# Side-chain swaps in a minibinder against a DUF1697 protein

A phenylalanine on a target β-strand marked the binding site, where it met both a strand and a helix of the 91-residue starting minibinder. The target was a DUF1697 domain-containing protein from the TACK group of archaea, possibly a single domain of it.

Target sequence: MEELSQQINSLEFKNVSTYKQSGNIIFTTSFNNSNLISRKIQRELHKLLGVDVKVFLRTLMEVEEIVQLNPFKKVKSNSTKLYVTFLPEEFSNRPRLPLKSANKDVEIMLLRNCEAFSLAYKKKGRFGYPTNFIEKKFQVLATTRNWKIIKGIVASAHLNDDS

Starting binder: MTFHLNLPGFIDDEEFEEAAEERAEENEEAARRRLARLLALFAIAAAVVAILKALSSGGGGRRSYRITVSQRFYDRKTGRLIRITYSFEIQ

The predicted pose of the binder on its target:
Amino acid sequence: MEELSQQINSLEFKNVSTYKQSGNIIFTTSFNNSNLISRKIQRELHKLLGVDVKVFLRTLMEVEEIVQLNPFKKVKSNSTKLYVTFLPEEFSNRPRLPLKSANKDVEIMLLRNCEAFSLAYKKKGRFGYPTNFIEKKFQVLATTRNWKIIKGIVASAHLNDDS
Amino acid sequence: MTFHLNLPGFIDDEEFEEAAEERAEENEEAARRRLARLLALFAIAAAVVAILKALSSGGGGRRSYRITVSQRFYDRKTGRLIRITYSFEIQ
């Protein structure tokens, strides 16, 4: 108990930056317990603003593995959007894939670890958005990023880590 | 270790542009509510950055820290670059 309390109090965060629209925050730390980091940030955010916001944390290595998986390799993207959805935990109830939304504007093509990989189609002038479908279908909180953003985060991190 | 922290509710640039075309048909009240939501999301992101910077500088100290975060937004409808500065006091 005393040792864990000291670890939390000694957290150091370095090289804090954002990618694109500020909802993608990059930082480094020597501490490797993602759950404790997330809880600390959520607690401090509550103290500062009075809001309860779930944050979704991945290591850069985990994001690099997603890019190397290249789950959209065979997909032509002219008329579709490609999305990665981050989840808080692995699915306990895994459906057969591919799984389409009722109006067929979202298709989950792969579920792996704590991520879902989706195609979005334009129906009646609008693209589907995977978060709503996934949250309702699986009864979880989720956050979604366009595939181009995920690749950009990894590419940006390599440029910044040259030293 | 390097971490990627994702905040929910953010949309990418492509979705923002498509929503802007759709918003051209919205009434003024709906547009105002959409802007307020966007500003709230950016304030949350700025607060997280401020928290991380305060934790990186404090080393466990109990002093108040004043952290300023500036964010810039490009409004493609008006061509303006909008700068919003947030100031946080963190204990």
């Amino acid at each position: 108990m005393e040792e864990l309390s000291q670890q939390i109090n000694s957290l150091e965060f370095k090289n804090v930056s954002t990618y694109k629209q500020s909802g993608n925050i990059i930082f480094t730390t020597s501490f490797n317990n993602s759950n404790l980091i997330s809880r600390k940030i959520q607690r401090e955010l509550h103290k500062l603003l009075g809001v309860d916001v779930k944050v979704f944390l991945r290591t850069l290595m985990e994001v690099e593995e997603i890019v190397q998986l290249n789950p959209f390799k065979k997909v032509k993207s002219n008329s579709t959007k490609l999305y990665v959805t981050f989840l808080p935990e692995e699915f306990s109830n895994r459906p057969r894939l591919p799984l389409k939304s009722a109006n067929k504007d979202v298709e989950i093509m792969l579920l792996r670890n704590c991520e879902a990989f989706s195609l979005a189609y334009k129906k009646k002038g609008r693209f589907g958005y995977p978060t709503n479908f996934i949250e309702k279908k699986f009864q979880v909180l989720a956050t979604t990023r366009n595939w181009k953003i995920i690749k950009g985060i990894v590419a940006s991190a390599h440029l910044n880590d040259d030293s | 270790m390097t971490f990627h922290l994702n905040l929910p509710g953010f949309i990418d640039d492509e979705e923002f542009e498509e929503a802007a075309e759709e918003r051209a048909e919205e009434n003024e009240e709906a547009a105002r509510r959409r802007l307020a939501r966007l500003l709230a999301l950016f304030a949350i992101a700025a607060a997280v950055v401020a928290i991380l910077k305060a934790l990186s500088s404090g080393g466990g100290g109990r002093r108040s820290y004043r952290i300023t975060v500036s964010q810039r937004f490009y409004d493609r409808k008006t061509g303006r670059l909008i700068r919003i500065t947030y100031s946080f006091e963190i204990q």

The binder's first strand formed backbone hydrogen bonds with target residues 23–29 on one side and 56–60 on the other. Its second helix covered that phenylalanine, Phe27, and the target's Ile41, Leu45 and Leu48, while its first helix faced polar target residues around Lys81.

All structures and effects were computed, and none was measured experimentally. Each mutant was built on and compared with the current lead, initially the starting binder.

## M1S/L5V/F88S

Predicted binding was far weaker with M1S/L5V/F88S. Binder Leu5, in the first strand, had sat among target Ile25, Phe27, Ile41, Val55 and Leu57. Binder Met1 had touched target Asn32 and Thr59, and Phe88, in the binder's third strand, had reached target Leu48. The mutant could not be placed reliably, perhaps because every swap removed nonpolar surface.

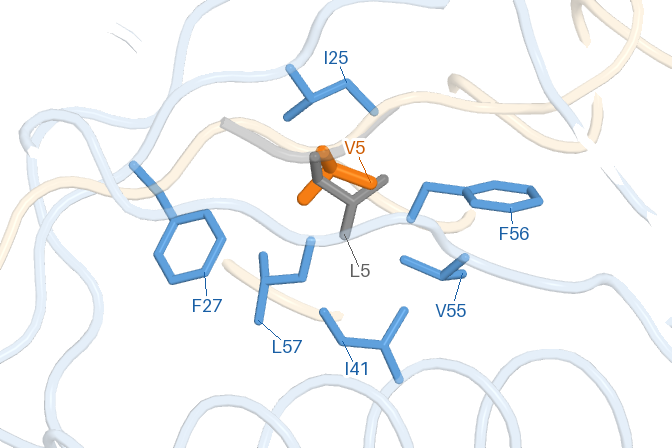
L5V is shown with the old side chain in gray, the new one in orange, and target residues including Ile25, Phe27 and Leu57 in blue. Throughout, dashed lines are the polar contacts of just the one model drawn; the text counts only contacts that most of the models share.

## H4L/E15F

H4L/E15F ranked better and became the current lead. In the first strand, Leu4 gave up histidine's hydrogen bond to target Asn24 and contact with Ile26, but kept target Ile153 and reached Val63. In the first helix, Phe15 lost glutamate's hydrogen bond to target Tyr83 and only grazed the surface. A better hydrophobic fit at position 4 was a plausible cause, although neither swap was tested alone.

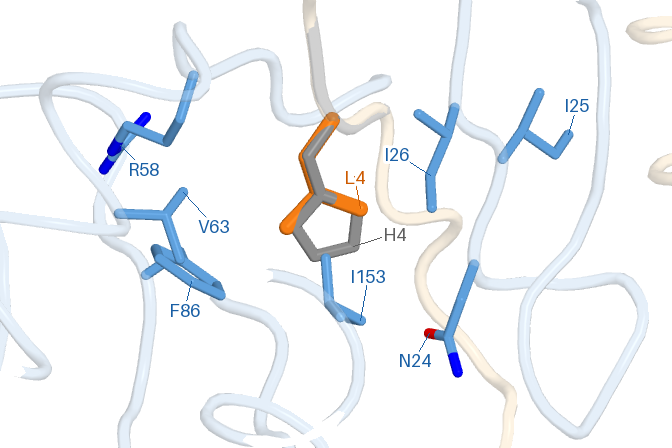
H4L is shown beside target Asn24, Ile26, Val63 and Ile153.

## N6M/I11K

Computed binding was essentially unchanged by N6M/I11K, which was not kept. Binder Met6 exchanged asparagine's hydrogen bond to target Asn24 for packing against target Phe56, with its backbone pairing intact. Binder loop residue 11 touched target Tyr129 as either isoleucine or lysine. The gains and losses may have balanced.

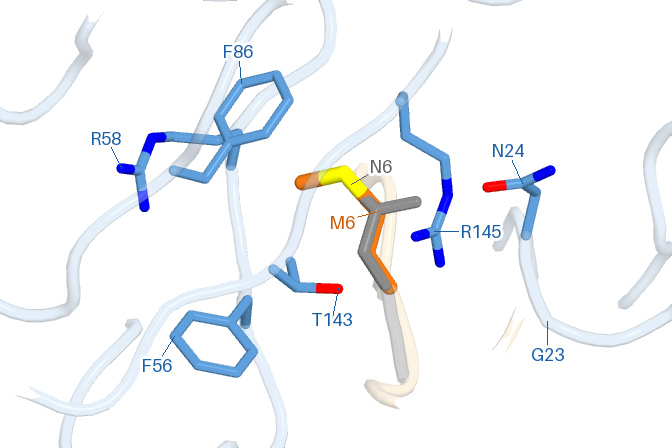
N6M is shown among target Asn24, Phe56, Phe86 and Arg145.

## M1H/F15D/F88I

M1H/F15D/F88I was less likely to bind, by the model. Binder Asp15 gained a salt bridge to target Lys81 and a hydrogen bond to Tyr83. However, binder His1 lost target Thr59, and binder residues 88 and 51 both lost target Leu48. The new polar bonds apparently did not make up for the lost packing.

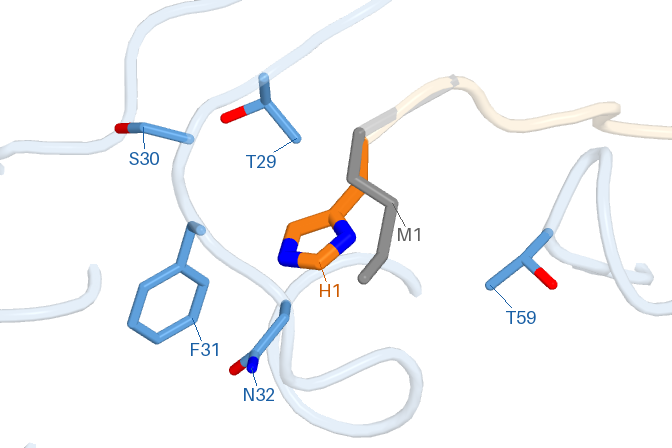
M1H is shown near target Thr29, Asn32 and Thr59.

## L4S/I44A

L4S/I44A was expected to reduce affinity greatly. Binder Ser4 kept the backbone bond to target Arg58 but lost leucine's contacts with target Asn24, Val63 and Ile153. In the second helix, Ile44 had rested against target Leu45 and Val53, whereas alanine only brushed Leu45 and Leu49. Both smaller side chains probably left hydrophobic space unfilled.

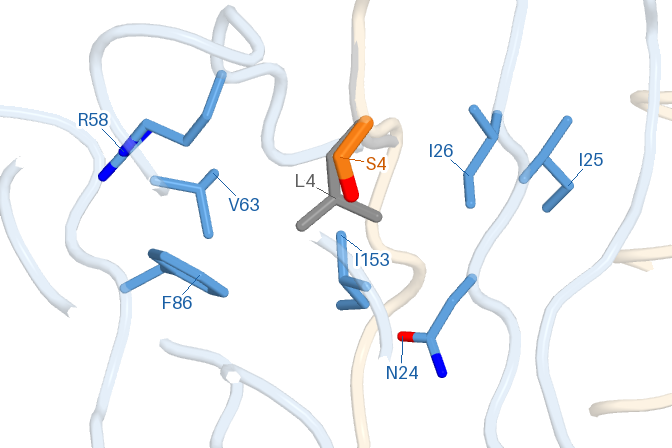
L4S is shown with target Asn24, Arg58, Val63 and Ile153.

## L4F/A47V

Computed binding fell sharply with L4F/A47V, and no dependable complex emerged. Binder Leu4 had fitted against target Val63 and Ile153, and Ala47 of the second helix against target Leu49. Both swaps added bulk, so crowding at either site could have been responsible.

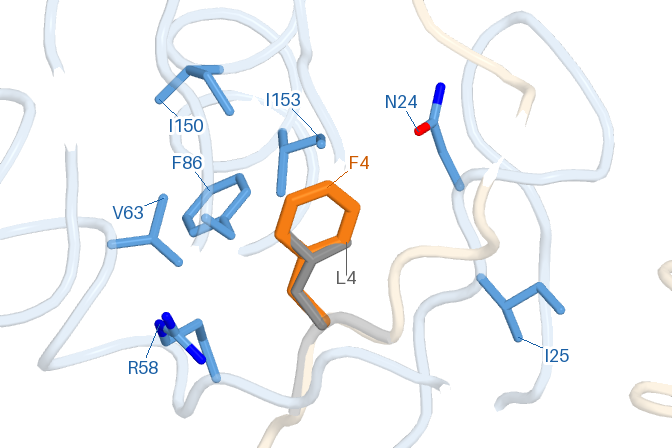
L4F is shown among target Val63, Phe86, Ile150 and Ile153.

## L5I/F15K/A47M

L5I/F15K/A47M ranked far worse. Binder Ile5 kept its backbone pairing but no longer packed against target Ile25 or Ile41. Binder Lys15 hydrogen-bonded to the backbone of target Phe127. Binder Met47 spread over target Leu45, Leu48 and Leu49, while binder Phe88 lost its contact there. The β-branched isoleucine may have fitted poorly, as valine may have earlier, but its effect was not isolated.

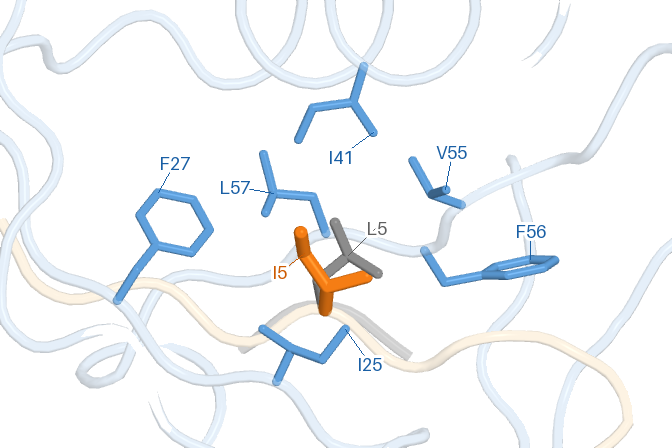
L5I is shown with target Ile25, Phe27, Ile41 and Leu57.

## L4K/S56A

By the model, L4K/S56A was much less likely to bind, and its placement was uncertain. Lysine brought a charge to the spot where binder Leu4 had met target Val63 and Ile153, a probably costly burial. The other swap removed the hydroxyl of binder Ser56, a loop residue that had hydrogen-bonded to the backbone of target Phe13.

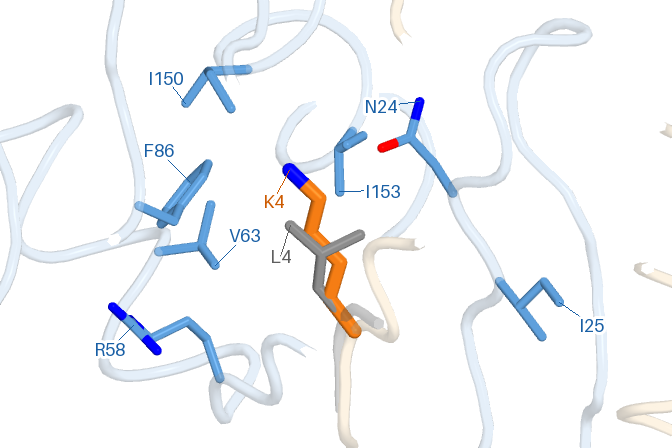
L4K is shown near target Val63, Ile150 and Ile153.

## L7M/S56T/Q71L

Predicted binding was much weaker for L7M/S56T/Q71L. Binder Leu7, ending the first strand, had touched target Gly23 and Val55. Binder Ser56 and Gln71, the latter in the second strand, had hydrogen-bonded to target Phe13 and Ser22, respectively. A leucine side chain cannot form such a bond, but without a trustworthy structure the cause remained open.

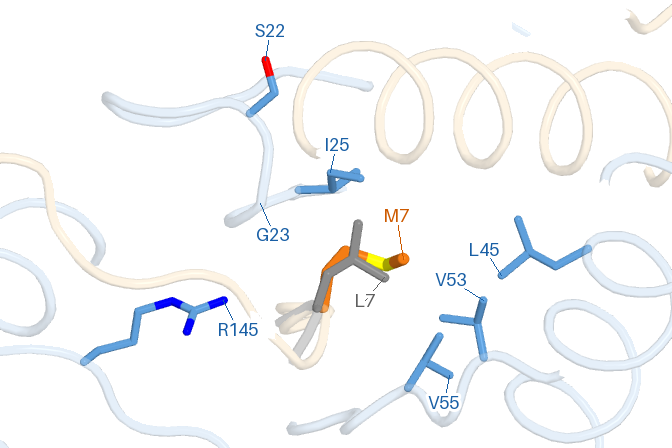
L7M is shown beside target Gly23, Val55 and Arg145.

## E14S/I51F

A large drop in computed binding followed E14S/I51F, with no well-defined complex. Binder Glu14, in the first helix, had only skimmed target Lys81 and Asn146, whereas binder Ile51 had lain against the target helix at Glu44, Leu45 and Leu48. An aromatic ring may have been too bulky between the two helices.

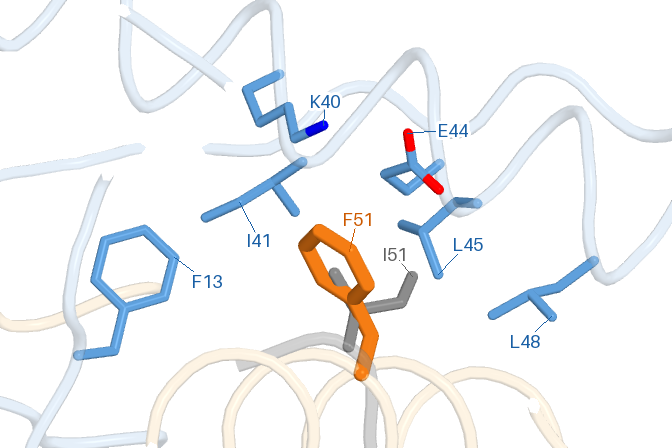
I51F is shown against target Glu44, Leu45 and Leu48.

## F10V/A45Y/L55R

F10V/A45Y/L55R was expected to enhance affinity and became the current lead. In the second helix, Arg55 retained leucine's contact with target Phe13, added a backbone hydrogen bond to it, and formed a salt bridge with target Glu44, despite the nearby positive charge of target Lys40.

Binder Tyr45 reached target Thr18, Gly23 and Ile25, where alanine had met only Ser22. Binder loop residue Val10 largely withdrew from target residues 21–23, possibly making room for the tyrosine. The individual contributions could not be separated.

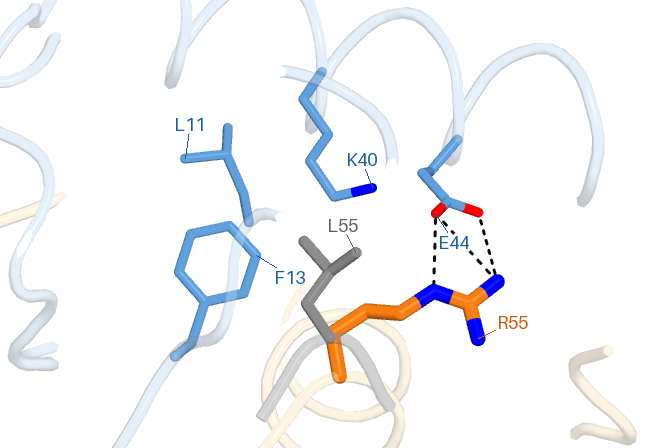
L55R is shown with target Phe13, Lys40 and Glu44.

## F3V/P8E

F3V/P8E ranked far below the current lead. In the first strand, Val3 still touched target Phe27 and Leu57 but lost the ring's reach to Thr29, Ile37 and Thr59. In the following binder loop, Glu8 traded proline's contact with target Val53 for hydrogen bonds to the backbone of target Lys54. An underfilled pocket or a more flexible loop could have explained the decline.

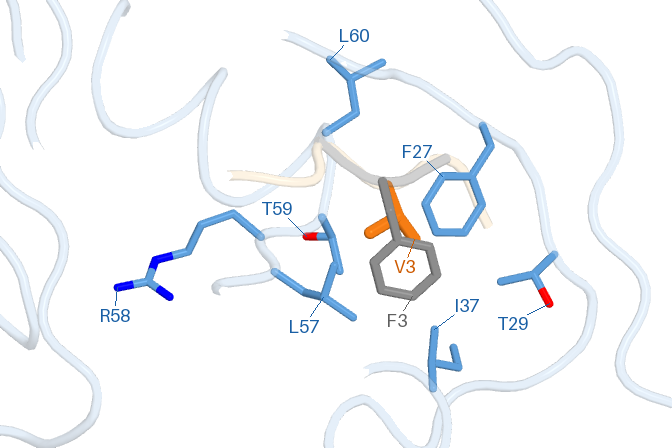
F3V is shown among target Phe27, Ile37, Leu57 and Thr59.

## F3D/P8Y/I51N

Computed binding went down steeply with F3D/P8Y/I51N, and the model found no convincing arrangement. Polar side chains replaced binder Phe3 and Ile51, which had covered hydrophobic surface including target Ile37 and Leu45, respectively. That mismatch was a likely cause, although tyrosine in place of binder Pro8, beside target Val53, may have contributed.

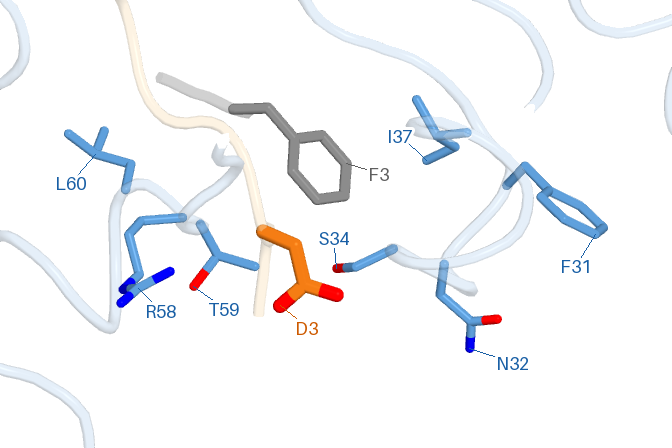
F3D is shown laid onto the earlier design's pose, near target Asn32, Ile37 and Thr59.

## E18N/E25D

Predicted binding was stronger with E18N/E25D, which became the current lead. In the preceding lead, neither Glu18 in the binder's first helix nor Glu25 in a binder loop had held a steady target contact. Asn18 lightly touched target Lys81, and Asp25 remained unengaged. The contacts did not explain the gain.

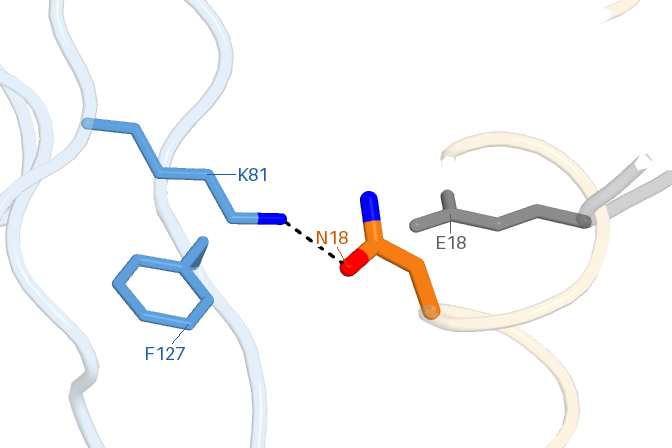
E18N is shown near target Lys81 and Phe127, with the old binder laid onto the new pose.

## F3A/D12A/D13T

F3A/D12A/D13T ranked far worse and could not be positioned with any certainty. Binder Asp12 and Asp13, at the approach to the first helix, had touched only target Gln21. Alanine at position 3 removed the ring lodged among target Phe27, Ile37 and Leu57, which seemed the more serious loss.

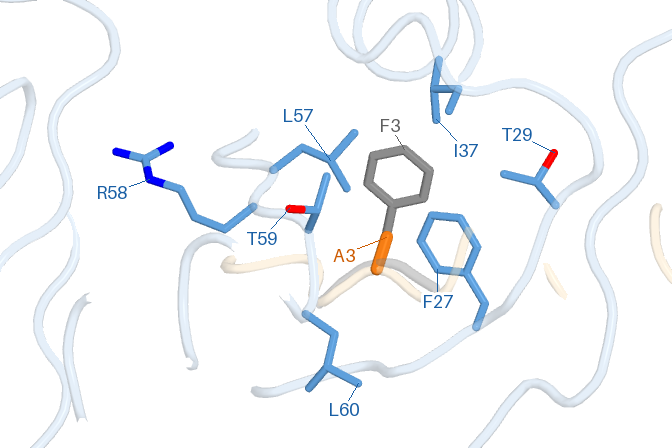
F3A is shown with target Phe27, Thr29, Ile37 and Leu57.

## H4L/F10V/E15F/E18N/E25D/A45Y/L55R

The best design overall carried these seven swaps. It ranked far better than the starting binder, and its interface was predicted with confidence.

Final binder: MTFLLNLPGVIDDEFFENAAEERADENEEAARRRLARLLALFAIYAAVVAILKARSSGGGGRRSYRITVSQRFYDRKTGRLIRITYSFEIQ

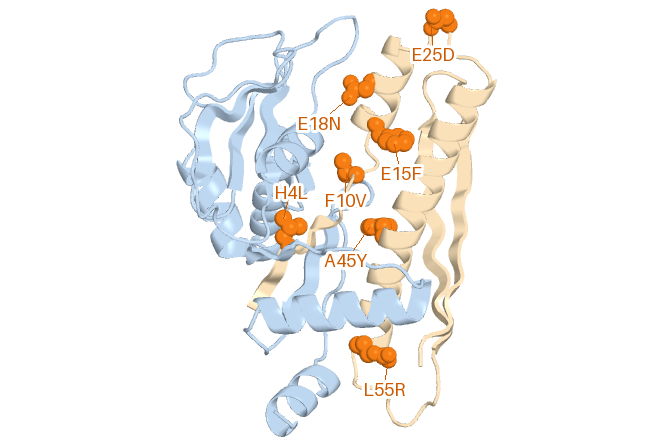
The final complex is shown with the target in pale blue, the binder in pale orange, and side chains that differ from the start as orange spheres.

## What the predictions favored

The predictions favored a binder strand paired with the target along both edges and carrying closely fitted hydrophobic side chains. These were aromatic Phe3 against target Phe27 and Ile37, Leu4 against target Val63 and Ile153, and Leu5 against target Ile25 and Ile41. Binder position 6 appeared to accept asparagine or methionine.

Along the binder's second helix, aliphatic Ile44, Val48, Ile51 and Leu52 and small Ala47 covered the adjoining hydrophobic surface, with binder Phe88 on target Leu48. At the rim, the favored combination placed binder Tyr45 near target Gly23, a smaller residue at binder position 10, and binder Arg55 opposite target Glu44.

Because swaps always came in groups, the preferences at single positions remained inferences. The predictions argued against shrinking or charging Phe3, replacing Leu4 with a small, aromatic or charged residue, β-branching at position 5, aromatic or polar residues at position 51, and trading hydrophobic packing for peripheral polar bonds.